Interviewer: The target is an Hpt domain protein from Rhodobacterales, with this sequence: MIDWPRVAELRDEIGVTEFDEVVPLFLQEVEATIADLPLRLHSAPETEAALHSLRGSALNLGFSAFAAICDDYEKTASAGDTAGIDMTLIAGLYEQSREAFLRDLPNQIAA

The starting design is a 67-residue minibinder: MSPFERFMAKPDLSIADFLNFAASTREEGRDLDRALGGKSKEEMAAFKAEVRRQYKALLKRIKELKQ

Here is the predicted structure of the unmutated complex.
């Protein structure tokens, strides 16, 4: 569910102190994009752009399962189809990813 | 103009912008590693060192704009 090697790489790239400060802001940004996504479903291009952004953010946070669903839905939106996008699945998988991430973060990046 | 220079020039640079830049940079790193076939650790290290400099600069700029 969480790509911990990737999380550790991002933390090293940003810096330990800065990482602790910006992680909540990253999560808030992703959550805002998810919350706004239902309003964009009438437009395949807007949906595709939002899912592309979510996929990119998810990959950087190591949310590999969430990134995979975003990637699949981005591809269907790219083809003009948003009818099959399950917002309950998106929100639920994000919540599971966030919980696992925050629960395990202190133990996974501490040696 | 490089992607880094384009983002640094934004008057309203945001956390969303950082995440977008970081996602693109991750893909660039994966493409470079694939192209090198894992055979040039020095080139990958140089890329990662530049990424560290760029991420710190972007986050510092975002902080400054939030004044």

How does it sit on the target?

Designer: It uses its second and third helices. On helix 2, binder Ile15, Phe18 and Leu19 gather around target Phe26. On helix 3, binder Val51, Arg52 and Tyr55 lie against target Glu13, while binder Lys48 and Lys63 form salt bridges with target Glu9 and Glu21. All the structures are models, and the effects on binding are estimates that no experiment has tested.

Interviewer: Taking the best design so far as each mutant's parent, what does p.Arg26Asn do?

Designer: Predicted affinity increases. Binder Arg26, on helix 2, touches target Leu59 and Arg6, putting positive charges close together. Neutral asparagine still rests against that arginine, so relief of repulsion is the likely benefit. Binder Lys48 also gains a salt bridge with target Glu13. This mutant becomes the parent.

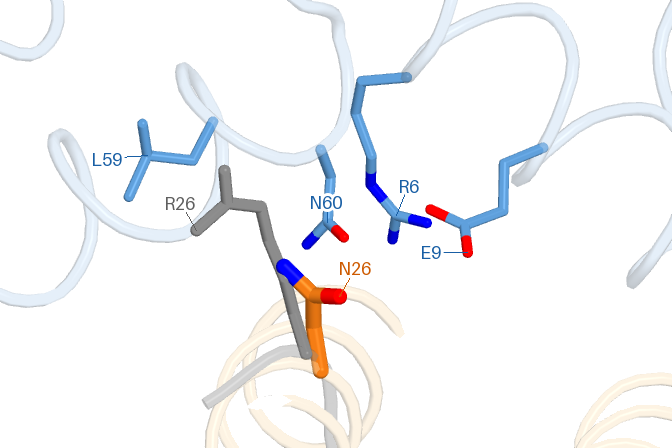
The p.Arg26Asn site, with the old side chain gray, the new one orange, and target Arg6, Glu9, Leu59 and Asn60 blue. The close-ups each come from a single predicted structure, whose polar contacts are dashed; the discussion ignores those that don't recur across predictions.

Interviewer: And p.Arg52Glu, on helix 3?

Designer: It comes out behind in the prediction. The parent's arginine pairs with target Asp12 and leans on target Glu13. Glutamate gives up both and sits near the like charge of target Glu18, and the binder shifts. This acidic stretch probably disfavors another negative charge.

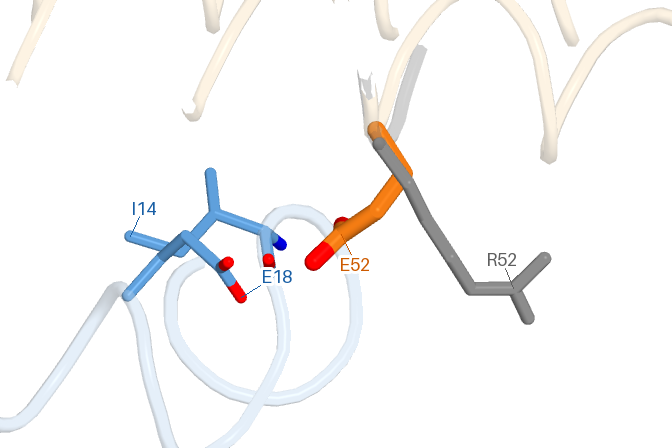
The p.Arg52Glu site with target Ile14 and Glu18, the old binder laid onto the new pose.

Interviewer: What about p.Phe18Met?

Designer: That is a poorer predicted binder. The ring on helix 2 lies against target Ile14 and Phe26, whereas methionine reaches target Val22 in an altered pose. Both side chains are hydrophobic, so the ring's broad, rigid shape seems to matter.

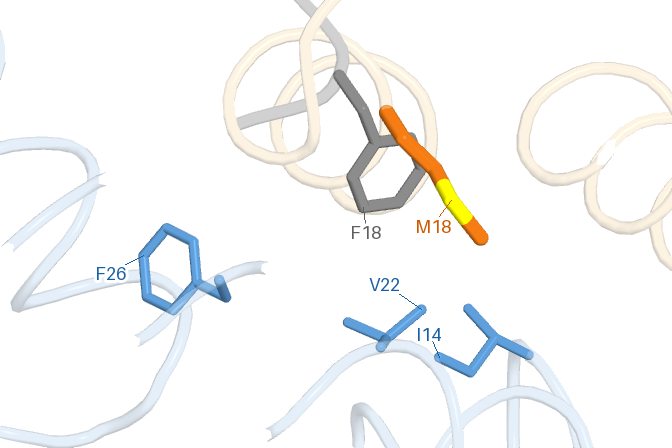
Target Ile14, Val22 and Phe26 around p.Phe18Met.

Interviewer: How does p.Ile15Arg fare?

Designer: It is far less likely to bind, by the model. Isoleucine, on helix 2, nestles against target Leu25, Phe26 and Glu29, but the mutant cannot be placed reliably on the target. A long, charged side chain presumably suits this largely nonpolar patch poorly, even with a glutamate nearby.

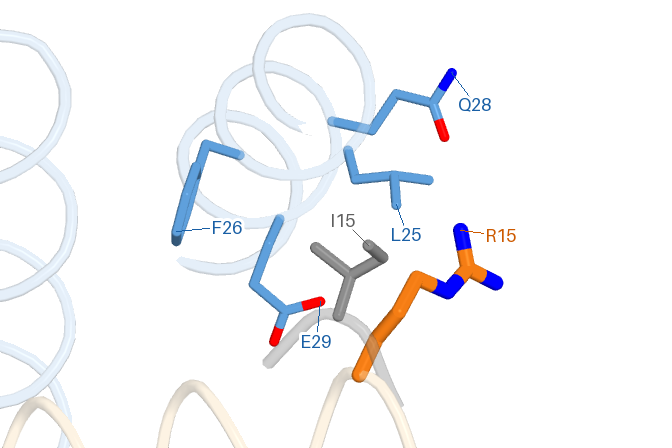
The p.Ile15Arg site with target Leu25, Phe26, Gln28 and Glu29.

Interviewer: What happens with p.Tyr55Arg?

Designer: Predicted affinity decreases sharply. Tyrosine, on helix 3, covers target Leu10, Glu13 and Ile14, while arginine offers just a hydrogen bond to that glutamate's backbone. The binder moves, and its Phe18 leaves target Phe26. Despite the acidic surroundings, a positive charge apparently cannot stand in for the ring's packing.

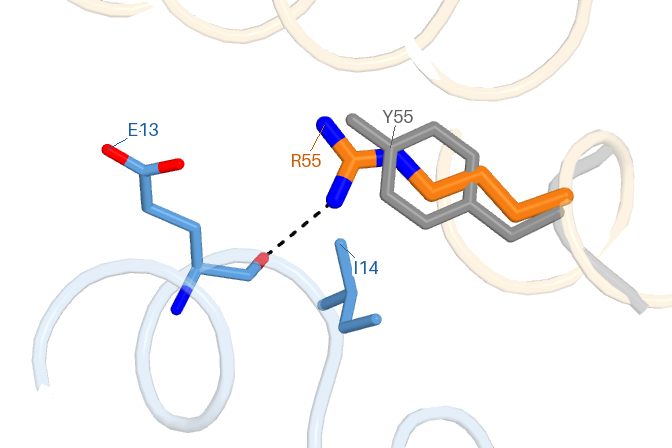
The p.Tyr55Arg site with target Glu13 and Ile14, the old binder laid onto the new pose.

Interviewer: And p.Arg30Met, on helix 2?

Designer: It is predicted to bind more weakly. Binder Arg30 sits near the positive charge of target Arg6, but also forms a salt bridge with target Glu9. Methionine makes no lasting contact. Losing the bridge may cost more than removing the repulsion saves, so a charge is best judged against all its neighbors.

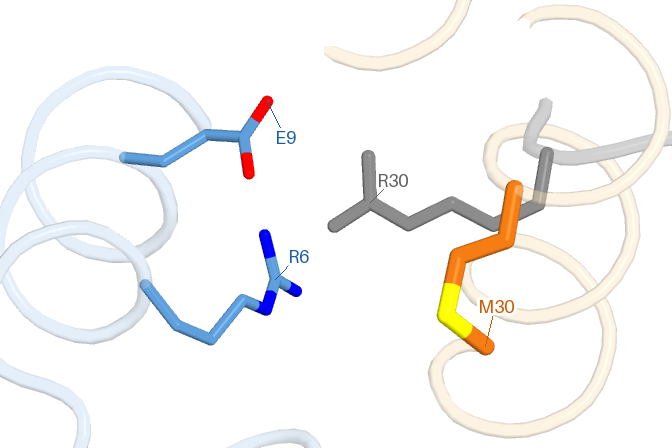
Target Arg6 and Glu9 beside p.Arg30Met.

Interviewer: What does p.Ile15Asp do?

Designer: It comes out far behind in the prediction. Isoleucine's fit against target Leu25, Phe26 and Glu29 gives way to an uncertain placement of the binder. Aspartate might repel that glutamate, but since arginine also fares badly here, lost hydrophobic packing is the simpler explanation.

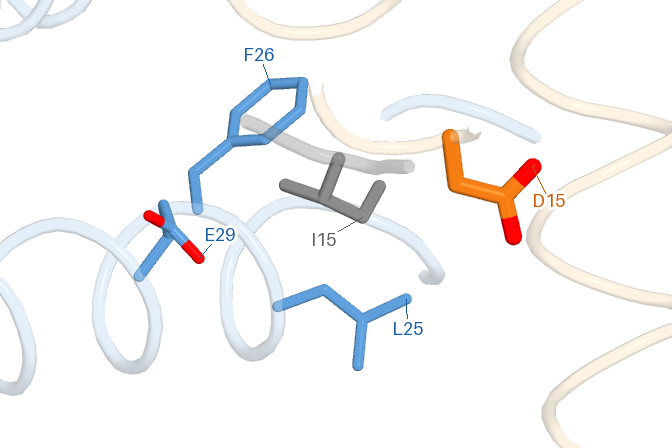
The p.Ile15Asp mutant laid onto the earlier design's pose, with target Leu25, Phe26 and Glu29.

Interviewer: How about p.Lys56Leu, on helix 3?

Designer: Predicted affinity decreases. Lysine only grazes target Glu13, Ile14 and Gly15. Leucine settles against target Glu18, and binder Arg52 gains a hydrogen bond to the backbone of target Asp12. These added contacts do not explain the decline.

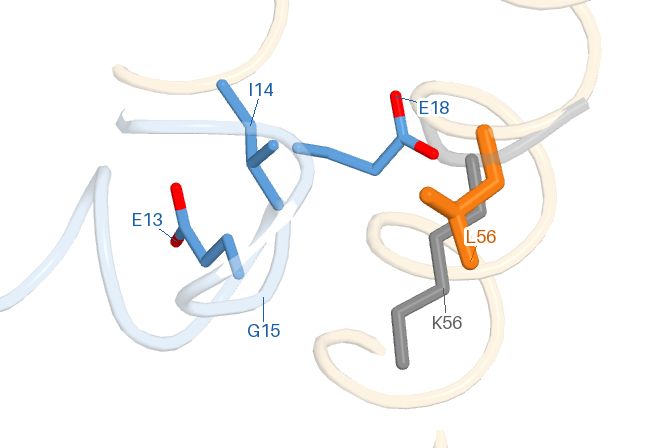
The p.Lys56Leu site with target Glu13, Ile14, Gly15 and Glu18.

Interviewer: And p.Phe7Leu, on helix 1?

Designer: It comes out ahead in the prediction. Neither side chain touches the target consistently, so the contacts offer no reason, though a change in the binder's own packing is possible. The replacement joins p.Arg26Asn in the parent.

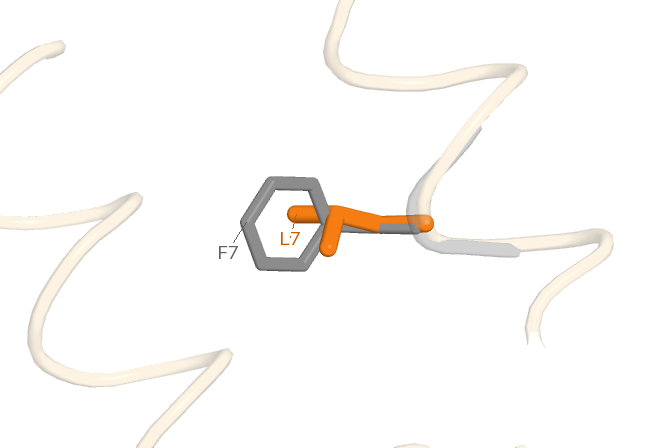
The p.Phe7Leu site, with no target residue close enough to draw.

Interviewer: What follows from p.Val51Ala?

Designer: The mutant is a poorer predicted binder. Valine, on helix 3, rests against target Glu13, which the shorter alanine no longer reliably reaches. Binder Lys48 also loses its salt bridges with target Glu9 and Glu13. Valine may therefore help keep the neighboring charges aligned.

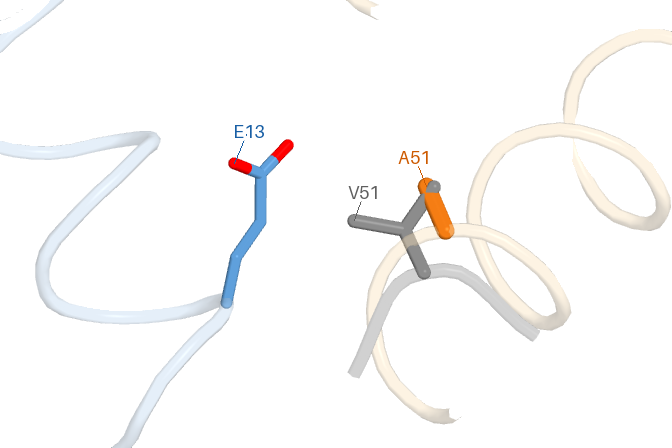
Target Glu13 beside p.Val51Ala.

Interviewer: How does p.Lys56Arg compare with the parent?

Designer: It is less likely to bind, by the model. Arginine trades lysine's light touch on target Glu13, Ile14 and Gly15 for packing against target Glu18. The pose changes, and binder Phe18 parts from target Phe26. Keeping the charge is evidently not enough. Leucine meets the same glutamate and also falls behind, so that contact may be unhelpful.

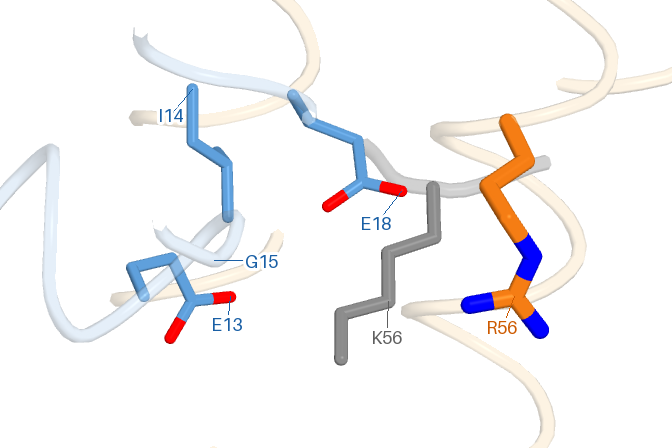
The p.Lys56Arg site with target Glu13, Ile14, Gly15 and Glu18.

Interviewer: What about p.Ala22Thr, on helix 2?

Designer: Predicted affinity is essentially unchanged. Alanine just brushes target Arg6 and Asn60, and threonine adds a hydrogen bond to the latter. However, binder Leu19 loses its backbone hydrogen bond to that same asparagine, and binder Asn20 loses its bond to target Ser53. Gains and losses plausibly cancel, and the parent keeps alanine.

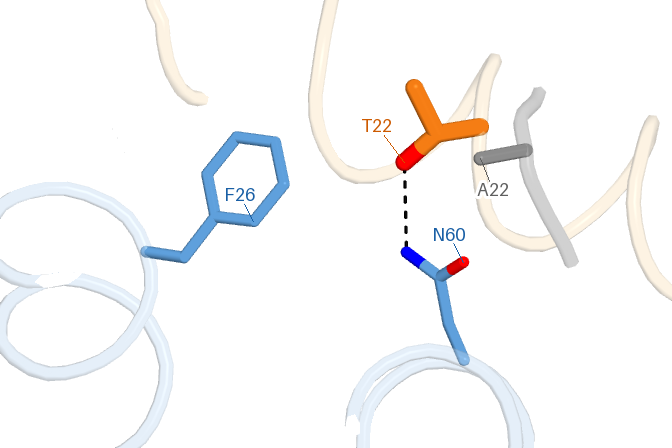
Target Phe26 and Asn60 near p.Ala22Thr.

Interviewer: And p.Leu19Phe, on the same helix?

Designer: It is predicted to bind more weakly. Besides its backbone bond, leucine fits against target Phe26, Glu29 and Ser57. Phenylalanine spreads further, reaching target Leu10, Val22 and Leu61, but the binder shifts. Its Phe18 loses target Phe26, and its Asn20 loses target Ser53. The larger ring seems to make contacts at its neighbors' expense.

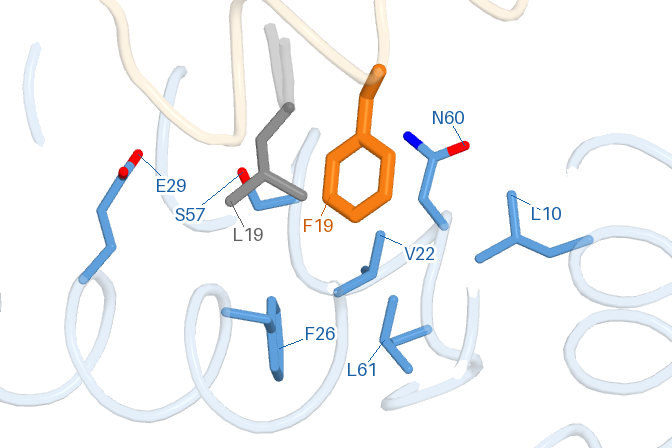
The p.Leu19Phe site with target Leu10, Val22, Phe26, Glu29, Ser57, Asn60 and Leu61.

Interviewer: What does p.Arg52Lys do?

Designer: It comes out about level in the prediction. Lysine preserves the salt bridge with target Asp12 and the contact with target Glu13. Set beside the glutamate mutant, this suggests that positive charge matters more here than exact shape. Arginine stays in the parent.

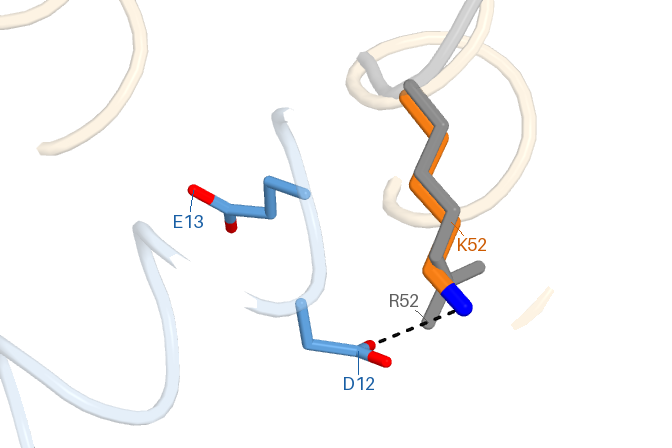
Target Asp12 and Glu13 beside p.Arg52Lys.

Interviewer: How does p.Ser40Gly fare?

Designer: It is a better predicted binder, and the replacement is carried forward. This loop position has no persistent contact with the target before or after, so the interface does not explain the gain. Glycine allows more backbone angles and might ease the turn between helices.

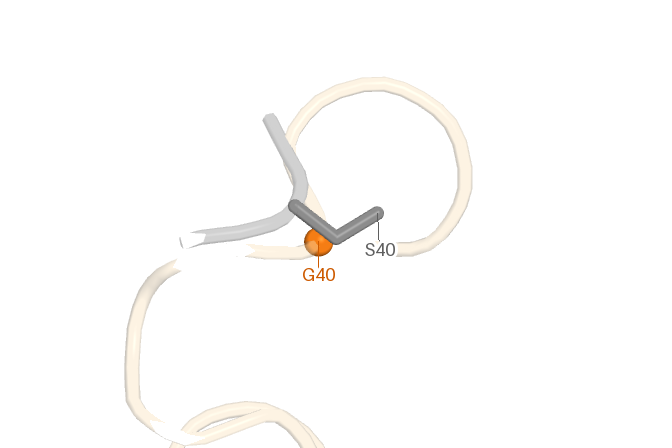
The p.Ser40Gly site, with no target residue near enough to show.

Interviewer: And p.Ala16His?

Designer: Predicted affinity decreases steeply. Alanine, on helix 2, sits against target Glu29. Histidine keeps that contact and adds packing and a hydrogen bond with target Ser57, so the contacts alone do not account for the drop. Perhaps a bulky, polar ring is costly to fit where a methyl group suffices.

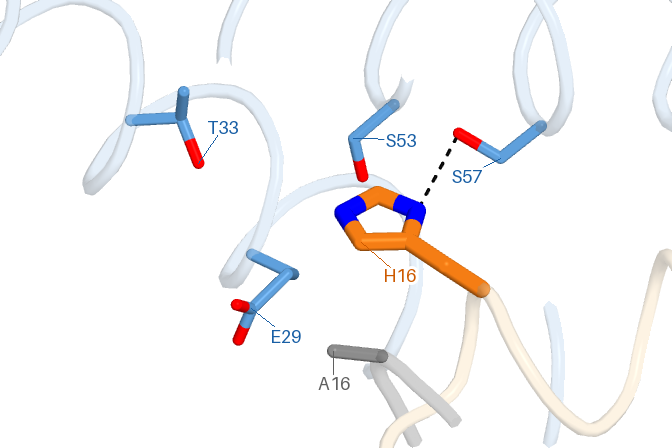
The p.Ala16His site with target Glu29, Thr33, Ser53 and Ser57.

Interviewer: Which design is best overall?

Designer: The one carrying p.Phe7Leu+p.Arg26Asn+p.Ser40Gly. It comes out far ahead of the start in the prediction, and its interface is modeled with confidence. Its sequence is: MSPFERLMAKPDLSIADFLNFAASTNEEGRDLDRALGGKGKEEMAAFKAEVRRQYKALLKRIKELKQ

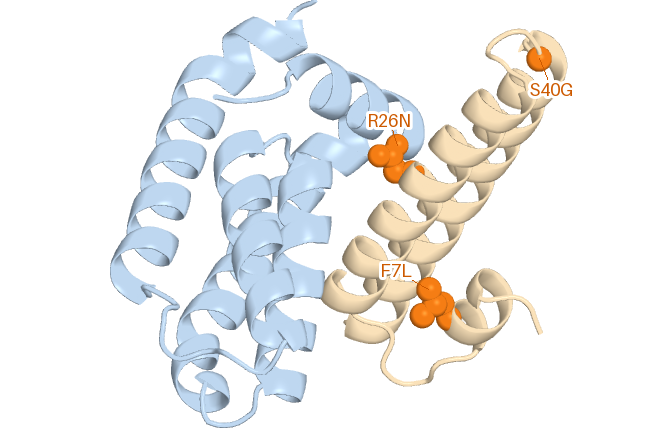
The whole final complex, with the target pale blue, the binder pale orange and the side chains that differ from the start as orange spheres.

Interviewer: So what does this target want from a binder?

Designer: On helix 2, the predictions favor closely fitted hydrophobic side chains around target Phe26: isoleucine at binder position 15, an aromatic ring at 18 and leucine at 19. They also favor a small residue at 16, and neutral asparagine over arginine at 26, facing target Arg6.

On helix 3, they favor packing from binder Val51 and Tyr55, lysine at 56, and either arginine or lysine at 52 to pair with target Asp12. Binder Lys48 and Lys63 supply further salt bridges, and binder Leu59 meets target Ile14 and Val22, though no mutant tests those positions. Away from the interface, they prefer leucine at 7 and glycine at 40.

They weigh most heavily against a charge at binder position 15, histidine at 16 and arginine at 55. They also disfavor an acid at 52, extra bulk at 19 and giving up the salt bridge at 30. By the model, added contacts alone are no reason to accept a replacement, especially when they displace the existing fit.